The target is the tail fiber assembly protein: MNYFEATQSAYTRTPVRLPEWGDGKYVFWGTLNVPVVTTDESGVESESYEEYSGLCLSDGGGVSPYIATEEESISSDWSVI

The starting antibody Fv, with its heavy (H:) and light (L:) chains each numbered sequentially, is: VH: QVQLQESGPGLVKPSETLSLTCTVSGFLSTSDLYHWVRQAPGKGLEWLGVIWDLGDTGYNTPFTSRLTISVDTSKNQFSLKLSSVTAADTAVYYCARDREFQGLHWGQGTLVTVSS VL: EIVLTQSPDFQSVTPKEKVTITCRASQSINGFRHWYQQKPDQSPKLLIKHVSHLVSGIPSRFSGSGSGTDFTLTINSLEAEDAATYYCQQINQWTSTFGQGTKLEIK

Here is the predicted structure of the unmutated complex.
Amino acid sequence: MNYFEATQSAYTRTPVRLPEWGDGKYVFWGTLNVPVVTTDESGVESESYEEYSGLCLSDGGGVSPYIATEEESISSDWSVI
Amino acid sequence: QVQLQESGPGLVKPSETLSLTCTVSGFLSTSDLYHWVRQAPGKGLEWLGVIWDLGDTGYNTPFTSRLTISVDTSKNQFSLKLSSVTAADTAVYYCARDREFQGLHWGQGTLVTVSS
Amino acid sequence: EIVLTQSPDFQSVTPKEKVTITCRASQSINGFRHWYQQKPDQSPKLLIKHVSHLVSGIPSRFSGSGSGTDFTLTINSLEAEDAATYYCQQINQWTSTFGQGTKLEIK
């Protein structure tokens, strides 16, 4: 399936991945609390959290928002899990 | 800390319906999968079925005619009904939750004996 | 109709030795694969997720690997508390199967 079809599958709760990915790497639709770090004029950092809902990537032990690479976005080798 | 607790009758007569409930601490999530698994005495684990998205179900093939899994979101519960039981259905029954496809977290299990 | 076959079914093991348990699928699948530990009179416990990722709180002597139809659980230096039955699992398109189990006992 192409990338568009893969994102539709994820949206409807069926995870997807590419054939070169291992077992722990897959894309799914989820909600995350993402840290946002801001730095003031003096270089002092602070951290807050924002809610993200959308495509998520699981990669070996971490979950993050998914942004496809150019190669991934043009692939037709996506499969459902 | 995931807490799941099975409840229901420990003894069921042959030909009747085995009915169990799993209570989930917190709330039932649309993004999680809720499973039933059983284990006959001295035997291995046997997957029975799953419910996800608060209503969609998948059943192990031998059980498709006898098994119903359902959810009650107002009570944070999901349930198992297995009809027409025989002695072969005697087992410990486990409920389990799979969060984000990361694997199962199990309840304590409940023994159900099918005997006259 | 995916069957998982574990090897061995049973093994009696000396402490501090290395143990390897193999799980083989009857066909190639694009799915999730996990390992569970079950001690007598207890519920199964998730040990390794996605073939090779150790679950938080599980001792580092446990590891997993594999590809294709085969995946393995390794205990690098067995301890007495590791005496248990171990199960592999696969999940594909909402359905699941378990291996038949591997019982480890301490000599």
């Amino acid at each position: 399936m192409n990338y568009f079809e893969a994102t539709q599958s994820a949206y409807t709760r069926t995870p997807v991945r590419l054939p070169e990915w291992g077992d722990g790497k897959y894309v799914f639709w989820g909600t995350l609390n993402v840290p946002v770090v801001t730095t003031d004029e003096s270089g002092v950092e602070s951290e807050s959290y924002e809610e993200y809902s959308g495509l998520c990537l699981s990669d070996g032990g971490g979950v993050s928002p998914y942004i496809a690479t150019e190669e991934e976005s043009i692939s037709s080798d996506w499969s459902v899990i | 800390q995931v807490q799941l607790q099975e409840s229901g009758p420990g003894l069921v007569k042959p030909s009747e319906t085995l009915s169990l409930t799993c209570t989930v601490s917190g709330f039932l999530s649309t993004s999680d999968l809720y499973h039933w698994v059983r284990q006959a005495p001295g035997k291995g684990l046997e997957w029975l079925g799953v419910i996800w998205d608060l209503g969609d179900t998948g059943y192990n093939t031998p059980f498709t005619s006898r098994l119903t899994i359902s959810v009650d979101t107002s009570k944070n519960q999901f349930s198992l009904k297995l009809s027409s039981v025989t002695a072969a259905d005697t087992a410990v029954y486990y409920c389990a939750r799979d969060r984000e496809f990361q694997g199962l977290h199990w309840g304590q299990g409940t023994l159900v004996t099918v005997s006259s | 109709e995916i069957v998982l076959t574990q090897s061995p079914d049973f093994q009696s093991v000396t402490p501090k030795e290395k143990v390897t348990i193999t799980c083989r699928a009857s066909q190639s699948i694009n799915g999730f694969r996990h390992w569970y530990q079950q001690k007598p009179d207890q519920s199964p416990k998730l040990l390794i997720k996605h073939v090779s990722h150790l679950v938080s709180g599980i001792p580092s002597r446990f590891s997993g690997s594999g590809s294709g139809t085969d995946f393995t659980l390794t205990i690098n230096s067995l301890e007495a508390e590791d005496a248990a039955t171990y199960y592999c699992q696969q999940i594909n398109q909402w359905t699941s199967t378990f291996g038949q189990g591997t019982k480890l006992e301490i000599k």

All structures and effects on binding described here are computed predictions, not laboratory measurements.

## Trial 1: L:Gly31 and L:Gln93

The first trial pairs L:p.Gly31Ile in CDR-L1 with L:p.Gln93Val in CDR-L3. Both original residues hydrogen-bond through their backbones, L:Gly31 to target Arg17 and L:Gln93 to target Ile81.

For this variant, the predicted affinity declines, so the starting design remains the incumbent, the best so far. The modelled complex is too uncertain to show new contacts, and neither swap can be blamed alone.

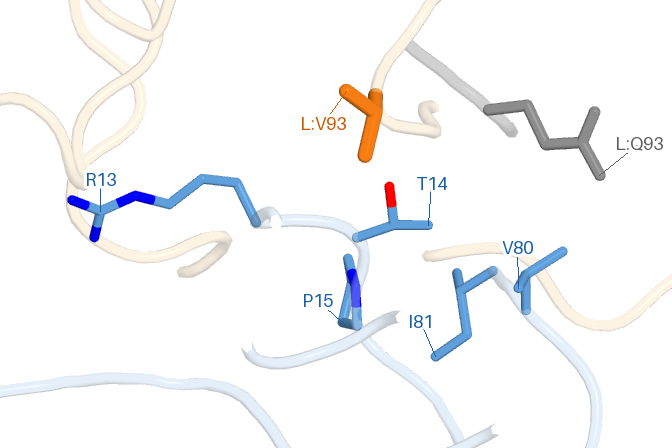
L:p.Gln93Val is overlaid on the earlier pose, with the old side chain gray, the new one orange, and target residues including Pro15, Val80 and Ile81 blue. In every panel, a dashed line is a polar contact in that particular model; the text counts only contacts that most of the models share.

## Trial 2: H:Phe101 and L:His50

H:p.Phe101Leu in CDR-H3 comes with L:p.His50Leu in CDR-L2. The phenylalanine rests against target Pro15 and Tyr26, and the histidine against target Asp23, Gly24 and Tyr26.

When it comes to this pair, predicted binding gets much worse. No reliable pose emerges, but removing both rings plausibly leaves target Tyr26 poorly supported.

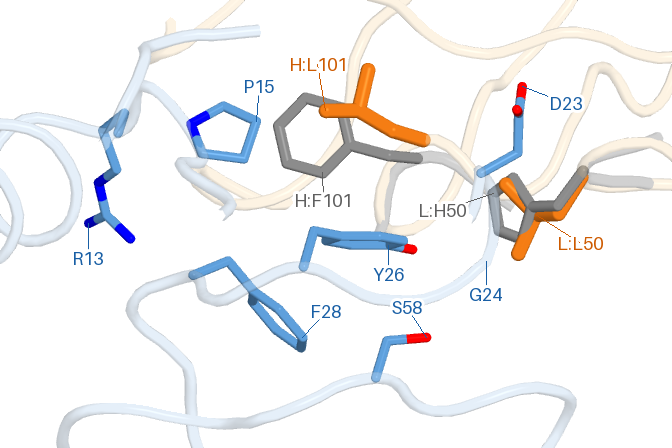
H:p.Phe101Leu and L:p.His50Leu are overlaid on the earlier pose beside target Pro15, Asp23, Gly24 and Tyr26.

## Trial 3: L:Gly31

L:p.Gly31Trp puts the largest side chain where glycine's backbone bonds to target Arg17.

Binding-wise, the variant is predicted to be severely impaired. Its placement on the target is uncertain. Since the isoleucine variant also falls behind, this turn may need glycine's small size or backbone freedom.

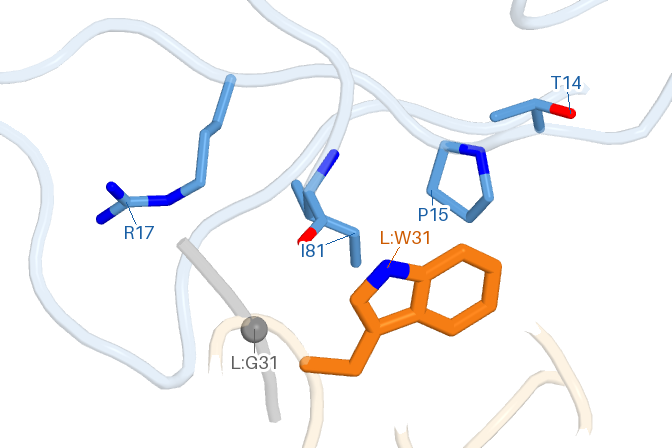
L:p.Gly31Trp is shown with target Thr14, Pro15, Arg17 and Ile81.

## Trial 4: H:Ser31 and L:His53

This trial combines H:p.Ser31Asn in CDR-H1 and L:p.His53Gln in CDR-L2. The serine has no stable contact, while the histidine lies against target Gly60 and hydrogen-bonds to its backbone.

With both applied, predicted binding is greatly enhanced, and this variant becomes the incumbent. H:Asn31 meets target Gly30 and bonds to the backbone of target Thr31. L:Gln53 only grazes target Gly24 and Gly60, and H:Gln102 loses its hydrogen bond to target Tyr26. Asparagine's longer reach may anchor CDR-H1 to the strand, although the swaps' contributions cannot be separated.

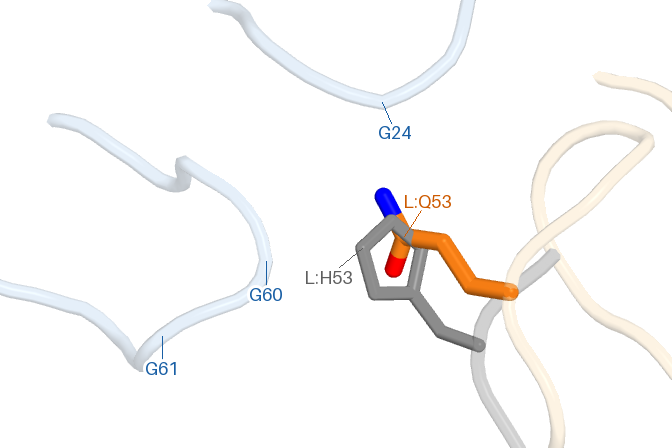
L:p.His53Gln appears beside target Gly24, Gly60 and Gly61.

## Trial 5: L:Phe32

L:p.Phe32Val shrinks a CDR-L1 side chain nestled among target Pro15, Tyr26 and Ile81.

For the valine variant, computed affinity declines sharply against the new incumbent. There is no dependable pose to inspect, but valine is probably too short to span this hydrophobic patch.

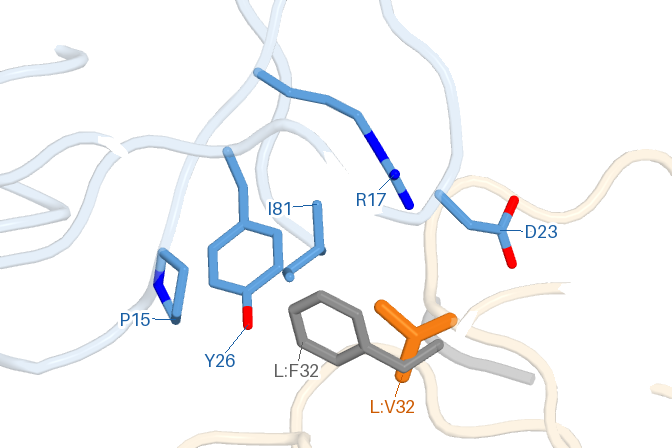
L:p.Phe32Val is drawn with target Pro15, Tyr26 and Ile81.

## Trial 6: H:Glu100

H:p.Glu100Val replaces a CDR-H3 glutamate that leans on target Phe28 and Val63 and bonds through its backbone to target Tyr26.

Here, modelled binding gets much worse. Valine keeps the backbone bond and touches target Phe28 but misses Val63. Nearby, H:Phe101 parts from target Phe28, while H:Gln102 regains its bond to target Tyr26. A short, branched side chain may shift the loop unfavorably.

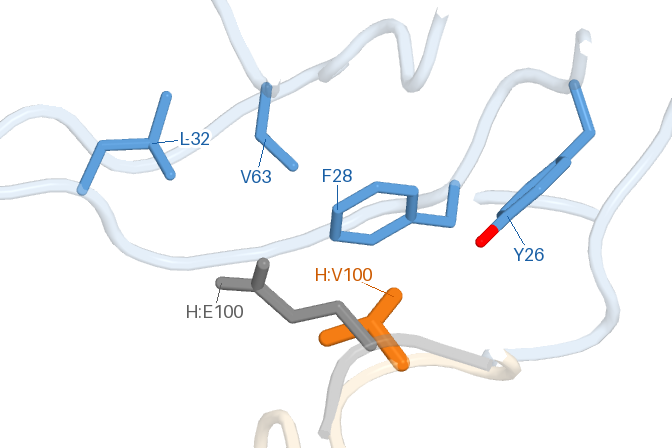
H:p.Glu100Val is shown with target Tyr26, Phe28, Leu32 and Val63.

## Trial 7: H:Glu100 and L:Asn30

H:p.Glu100Tyr changes the same glutamate, alongside L:p.Asn30Glu in CDR-L1. The asparagine hydrogen-bonds to target Arg17, Ser79 and the Val80 backbone.

Binding-wise, this variant is heavily impaired in the prediction. Tyrosine preserves the glutamate's contacts, yet H:Phe101 and H:Gln102 change just as in trial 6. L:Glu30 makes only a backbone bond to target Arg17, perhaps because its carboxylate cannot donate hydrogen bonds as an amide does. Either swap could be responsible.

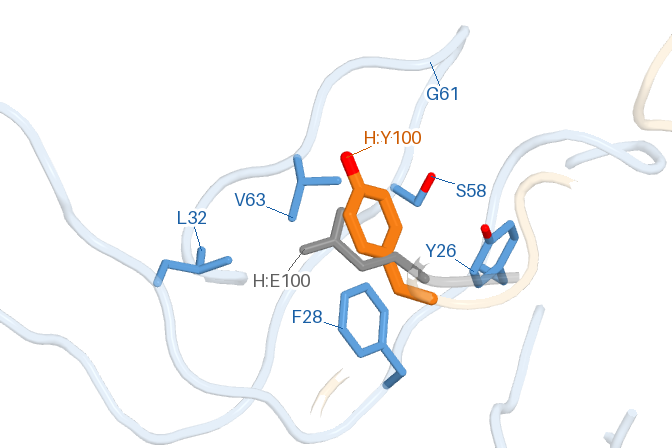
H:p.Glu100Tyr appears with target Tyr26, Phe28, Ser58 and Val63.

## Trial 8: H:Thr30 and L:Gln93

H:p.Thr30Arg in CDR-H1 accompanies L:p.Gln93Val. The threonine brushes target Arg13 and Thr31, while the glutamine holds the backbone of target Ile81 through both its main chain and side chain.

With these applied, expected binding is greatly reduced. H:Arg30 skims target Arg13, and L:Val93 exchanges the Ile81 bonds for faint contact with target Arg13, Thr14 and Pro15. L:Asn30 loses target Ser79 and L:Trp94 loses target Arg13, though H:Gln102 recovers target Tyr26. Repulsion between arginines and a looser hold on the target's C-terminal end are both plausible causes.

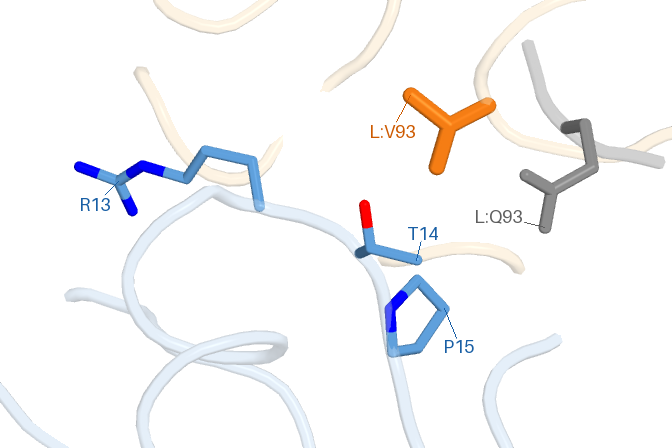
L:p.Gln93Val is shown near target Arg13, Thr14 and Pro15, with the old binder overlaid on the new pose.

## Trial 9: L:His50

L:p.His50Leu now comes alone, removing the ring beside target Asp23, Gly24 and Tyr26.

For the leucine variant, predicted affinity declines. Leucine still reaches target Gly24 and Tyr26 but no longer Asp23, which suggests that this acidic edge prefers a polar partner.

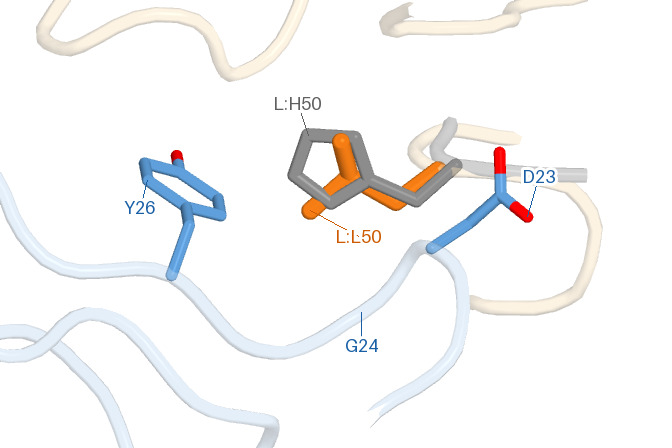
L:p.His50Leu is drawn beside target Asp23, Gly24 and Tyr26.

## Trial 10: L:Phe32

L:p.Phe32Ile substitutes a side chain slightly larger than valine for the ring that touches target Pro15, Tyr26 and Ile81.

When it comes to isoleucine, computed binding gets far worse. The complex cannot be modelled with confidence. Hydrophobicity alone seems insufficient here, and a flat aromatic face probably matters.

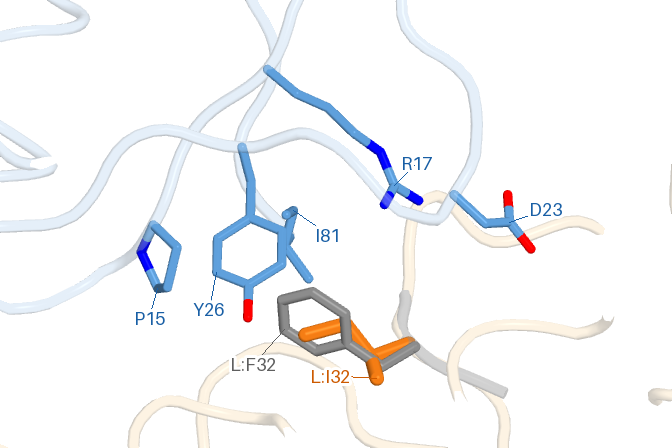
L:p.Phe32Ile appears with target Pro15, Tyr26 and Ile81.

## Trial 11: L:His50

L:p.His50Phe keeps a ring where histidine meets target Asp23, Gly24 and Tyr26, but removes its nitrogens.

Binding-wise, the variant is predicted to be strongly impaired. Phenylalanine touches the same residues, so the contacts do not explain the drop. As with leucine, a nonpolar group may sit poorly beside target Asp23.

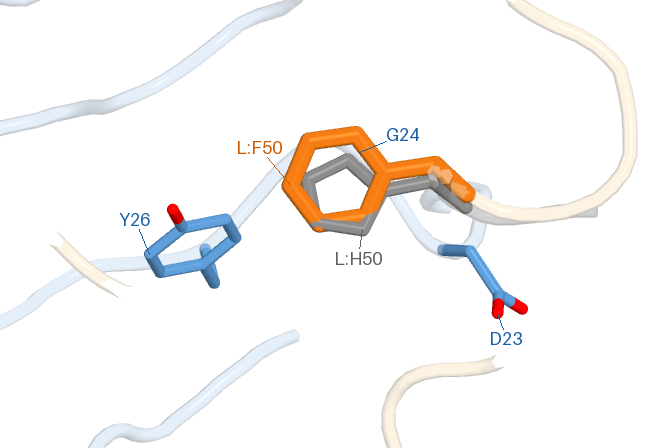
L:p.His50Phe is shown with target Asp23, Gly24 and Tyr26.

## Trial 12: L:Ile91

L:p.Ile91Tyr enlarges a CDR-L3 residue that has no persistent contact with the target.

With tyrosine in place, modelled binding is enhanced, and the swap joins the incumbent. L:Tyr91 makes only glancing contact with target Ile81, too little to explain the gain. It may instead brace the neighboring binder loops.

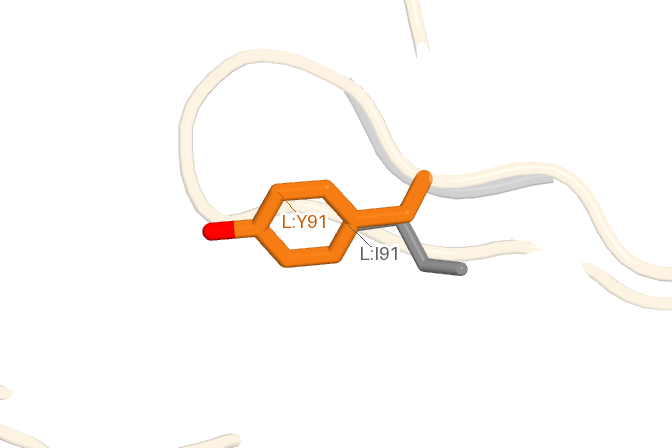
L:p.Ile91Tyr is shown with no target residue near enough to draw.

## Trial 13: H:Leu54

H:p.Leu54Asp adds a negative charge to CDR-H2, where leucine makes no lasting target contact.

For the aspartate variant, predicted affinity improves, making it the incumbent. H:Asp54 forms a salt bridge with target Arg13, although H:Asp53 stops packing against that arginine. H:Asn31 gains contact with target Phe28, L:Gln93 meets target Val80, and L:Trp94 bonds to the backbone of target Arg13. Charge pairing is the likely benefit, possibly helped by a closer fit elsewhere.

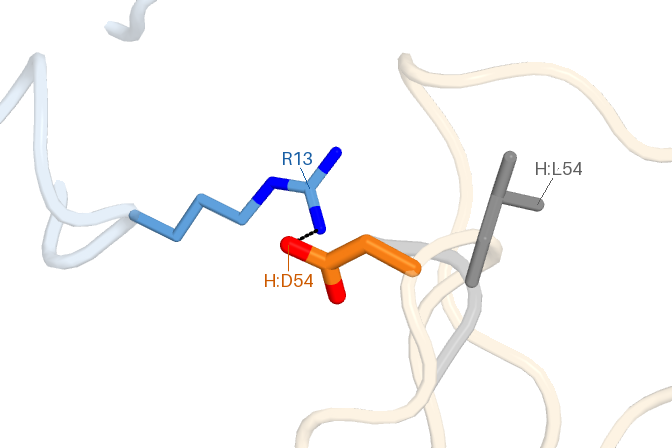
H:p.Leu54Asp is drawn beside target Arg13.

## Trial 14: H:Trp52 and L:Gln93

H:p.Trp52Asp in CDR-H2 is paired with L:p.Gln93Val. The tryptophan lies against target Arg13, while the glutamine touches target Val80 and shares a backbone bond with target Ile81.

With this pair, expected binding gets worse. H:Asp52 forms a salt bridge to target Arg13, and L:Val93 shifts to target Pro15. L:Trp94 loses its hold on target Arg13, and L:Asn30 its packing against target Arg17. Another charge pair may not repay those losses. Every variant carrying L:Val93 falls behind, but none isolates that swap.

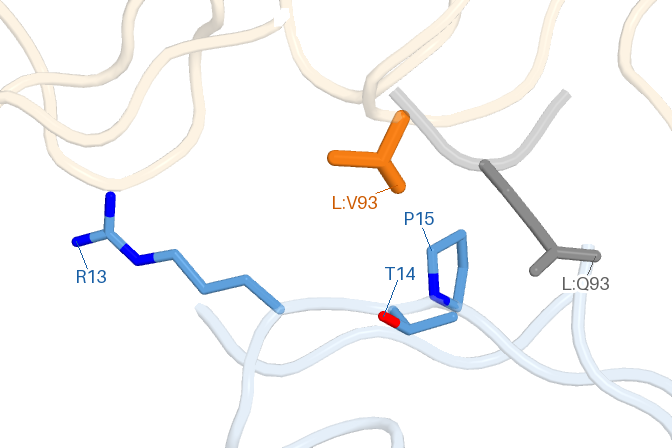
L:p.Gln93Val appears near target Arg13, Thr14 and Pro15, with the old binder superimposed on the new pose.

## Trial 15: L:Phe32

L:p.Phe32Trp enlarges the ring that sits among target Pro15, Tyr26 and Ile81.

Binding-wise, the variant is predicted to be impaired. Tryptophan keeps those partners, touches target Asp23 and bonds to its backbone. L:Arg33 also gains a backbone bond to that aspartate, while L:Asn30 stops resting on target Arg17. The added contacts do not explain the decline, though crowding might. The penalty is milder than for valine or isoleucine, consistent with a preference for an aromatic ring.

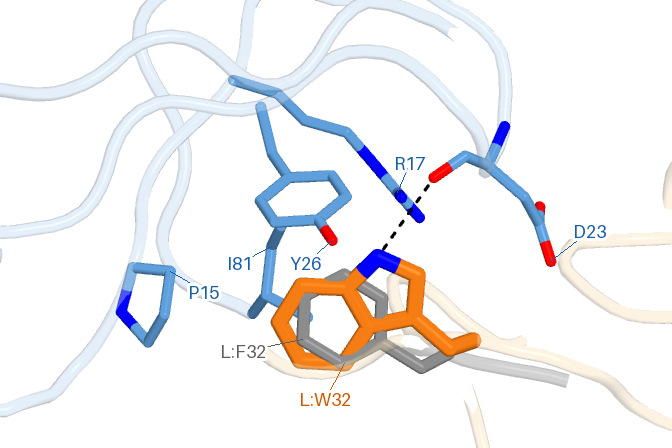
L:p.Phe32Trp is shown with target Pro15, Arg17, Asp23, Tyr26 and Ile81.

## The resulting design

The best design carries H:p.Ser31Asn, H:p.Leu54Asp, L:p.His53Gln and L:p.Ile91Tyr. Its interface is confidently modelled, and it is predicted to bind far better than the start.

Its sequence is: VH: QVQLQESGPGLVKPSETLSLTCTVSGFLSTNDLYHWVRQAPGKGLEWLGVIWDDGDTGYNTPFTSRLTISVDTSKNQFSLKLSSVTAADTAVYYCARDREFQGLHWGQGTLVTVSS VL: EIVLTQSPDFQSVTPKEKVTITCRASQSINGFRHWYQQKPDQSPKLLIKHVSQLVSGIPSRFSGSGSGTDFTLTINSLEAEDAATYYCQQYNQWTSTFGQGTKLEIK

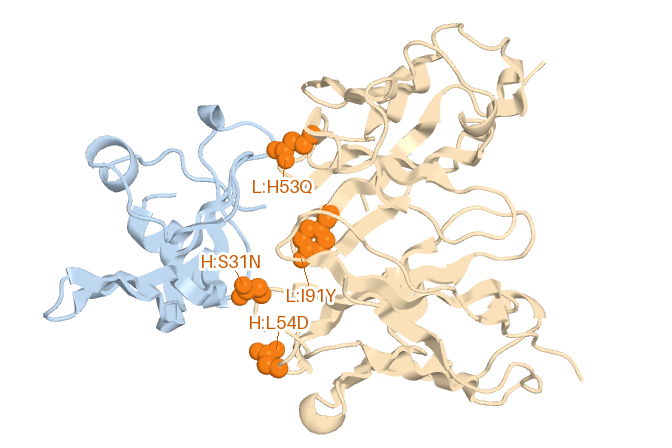
The whole complex shows the target in pale blue, the binder in pale orange and the swapped side chains as orange spheres.

## What this target wants

The predictions favor aromatic rings against target Pro15 and Tyr26. Phenylalanine is the best residue tried at L:32, and H:Phe101 covers the same patch, though it is never changed alone. Beside target Asp23, which forms a salt bridge with L:Arg33, polar L:His50 is preferred to leucine or phenylalanine.

Around target Arg13, the favored arrangement combines the negative charges of H:Asp53 and H:Asp54 with the rings of H:Trp52 and L:Trp94. Amide-bearing residues hold the edges: H:Asn31, introduced together with L:Gln53, bonds to target Thr31, while L:Asn30 and L:Gln93 engage target Ser79 through Ile81. Glutamate is favored at H:100, and tyrosine at L:91 despite little direct contact.

The predictions argue against bulk at L:31, smaller or larger replacements for L:Phe32, and valine at H:100. Paired swaps also caution, less firmly, against placing positive charge near target Arg13, trading ring packing for another salt bridge, or removing the amides at L:30 and L:93.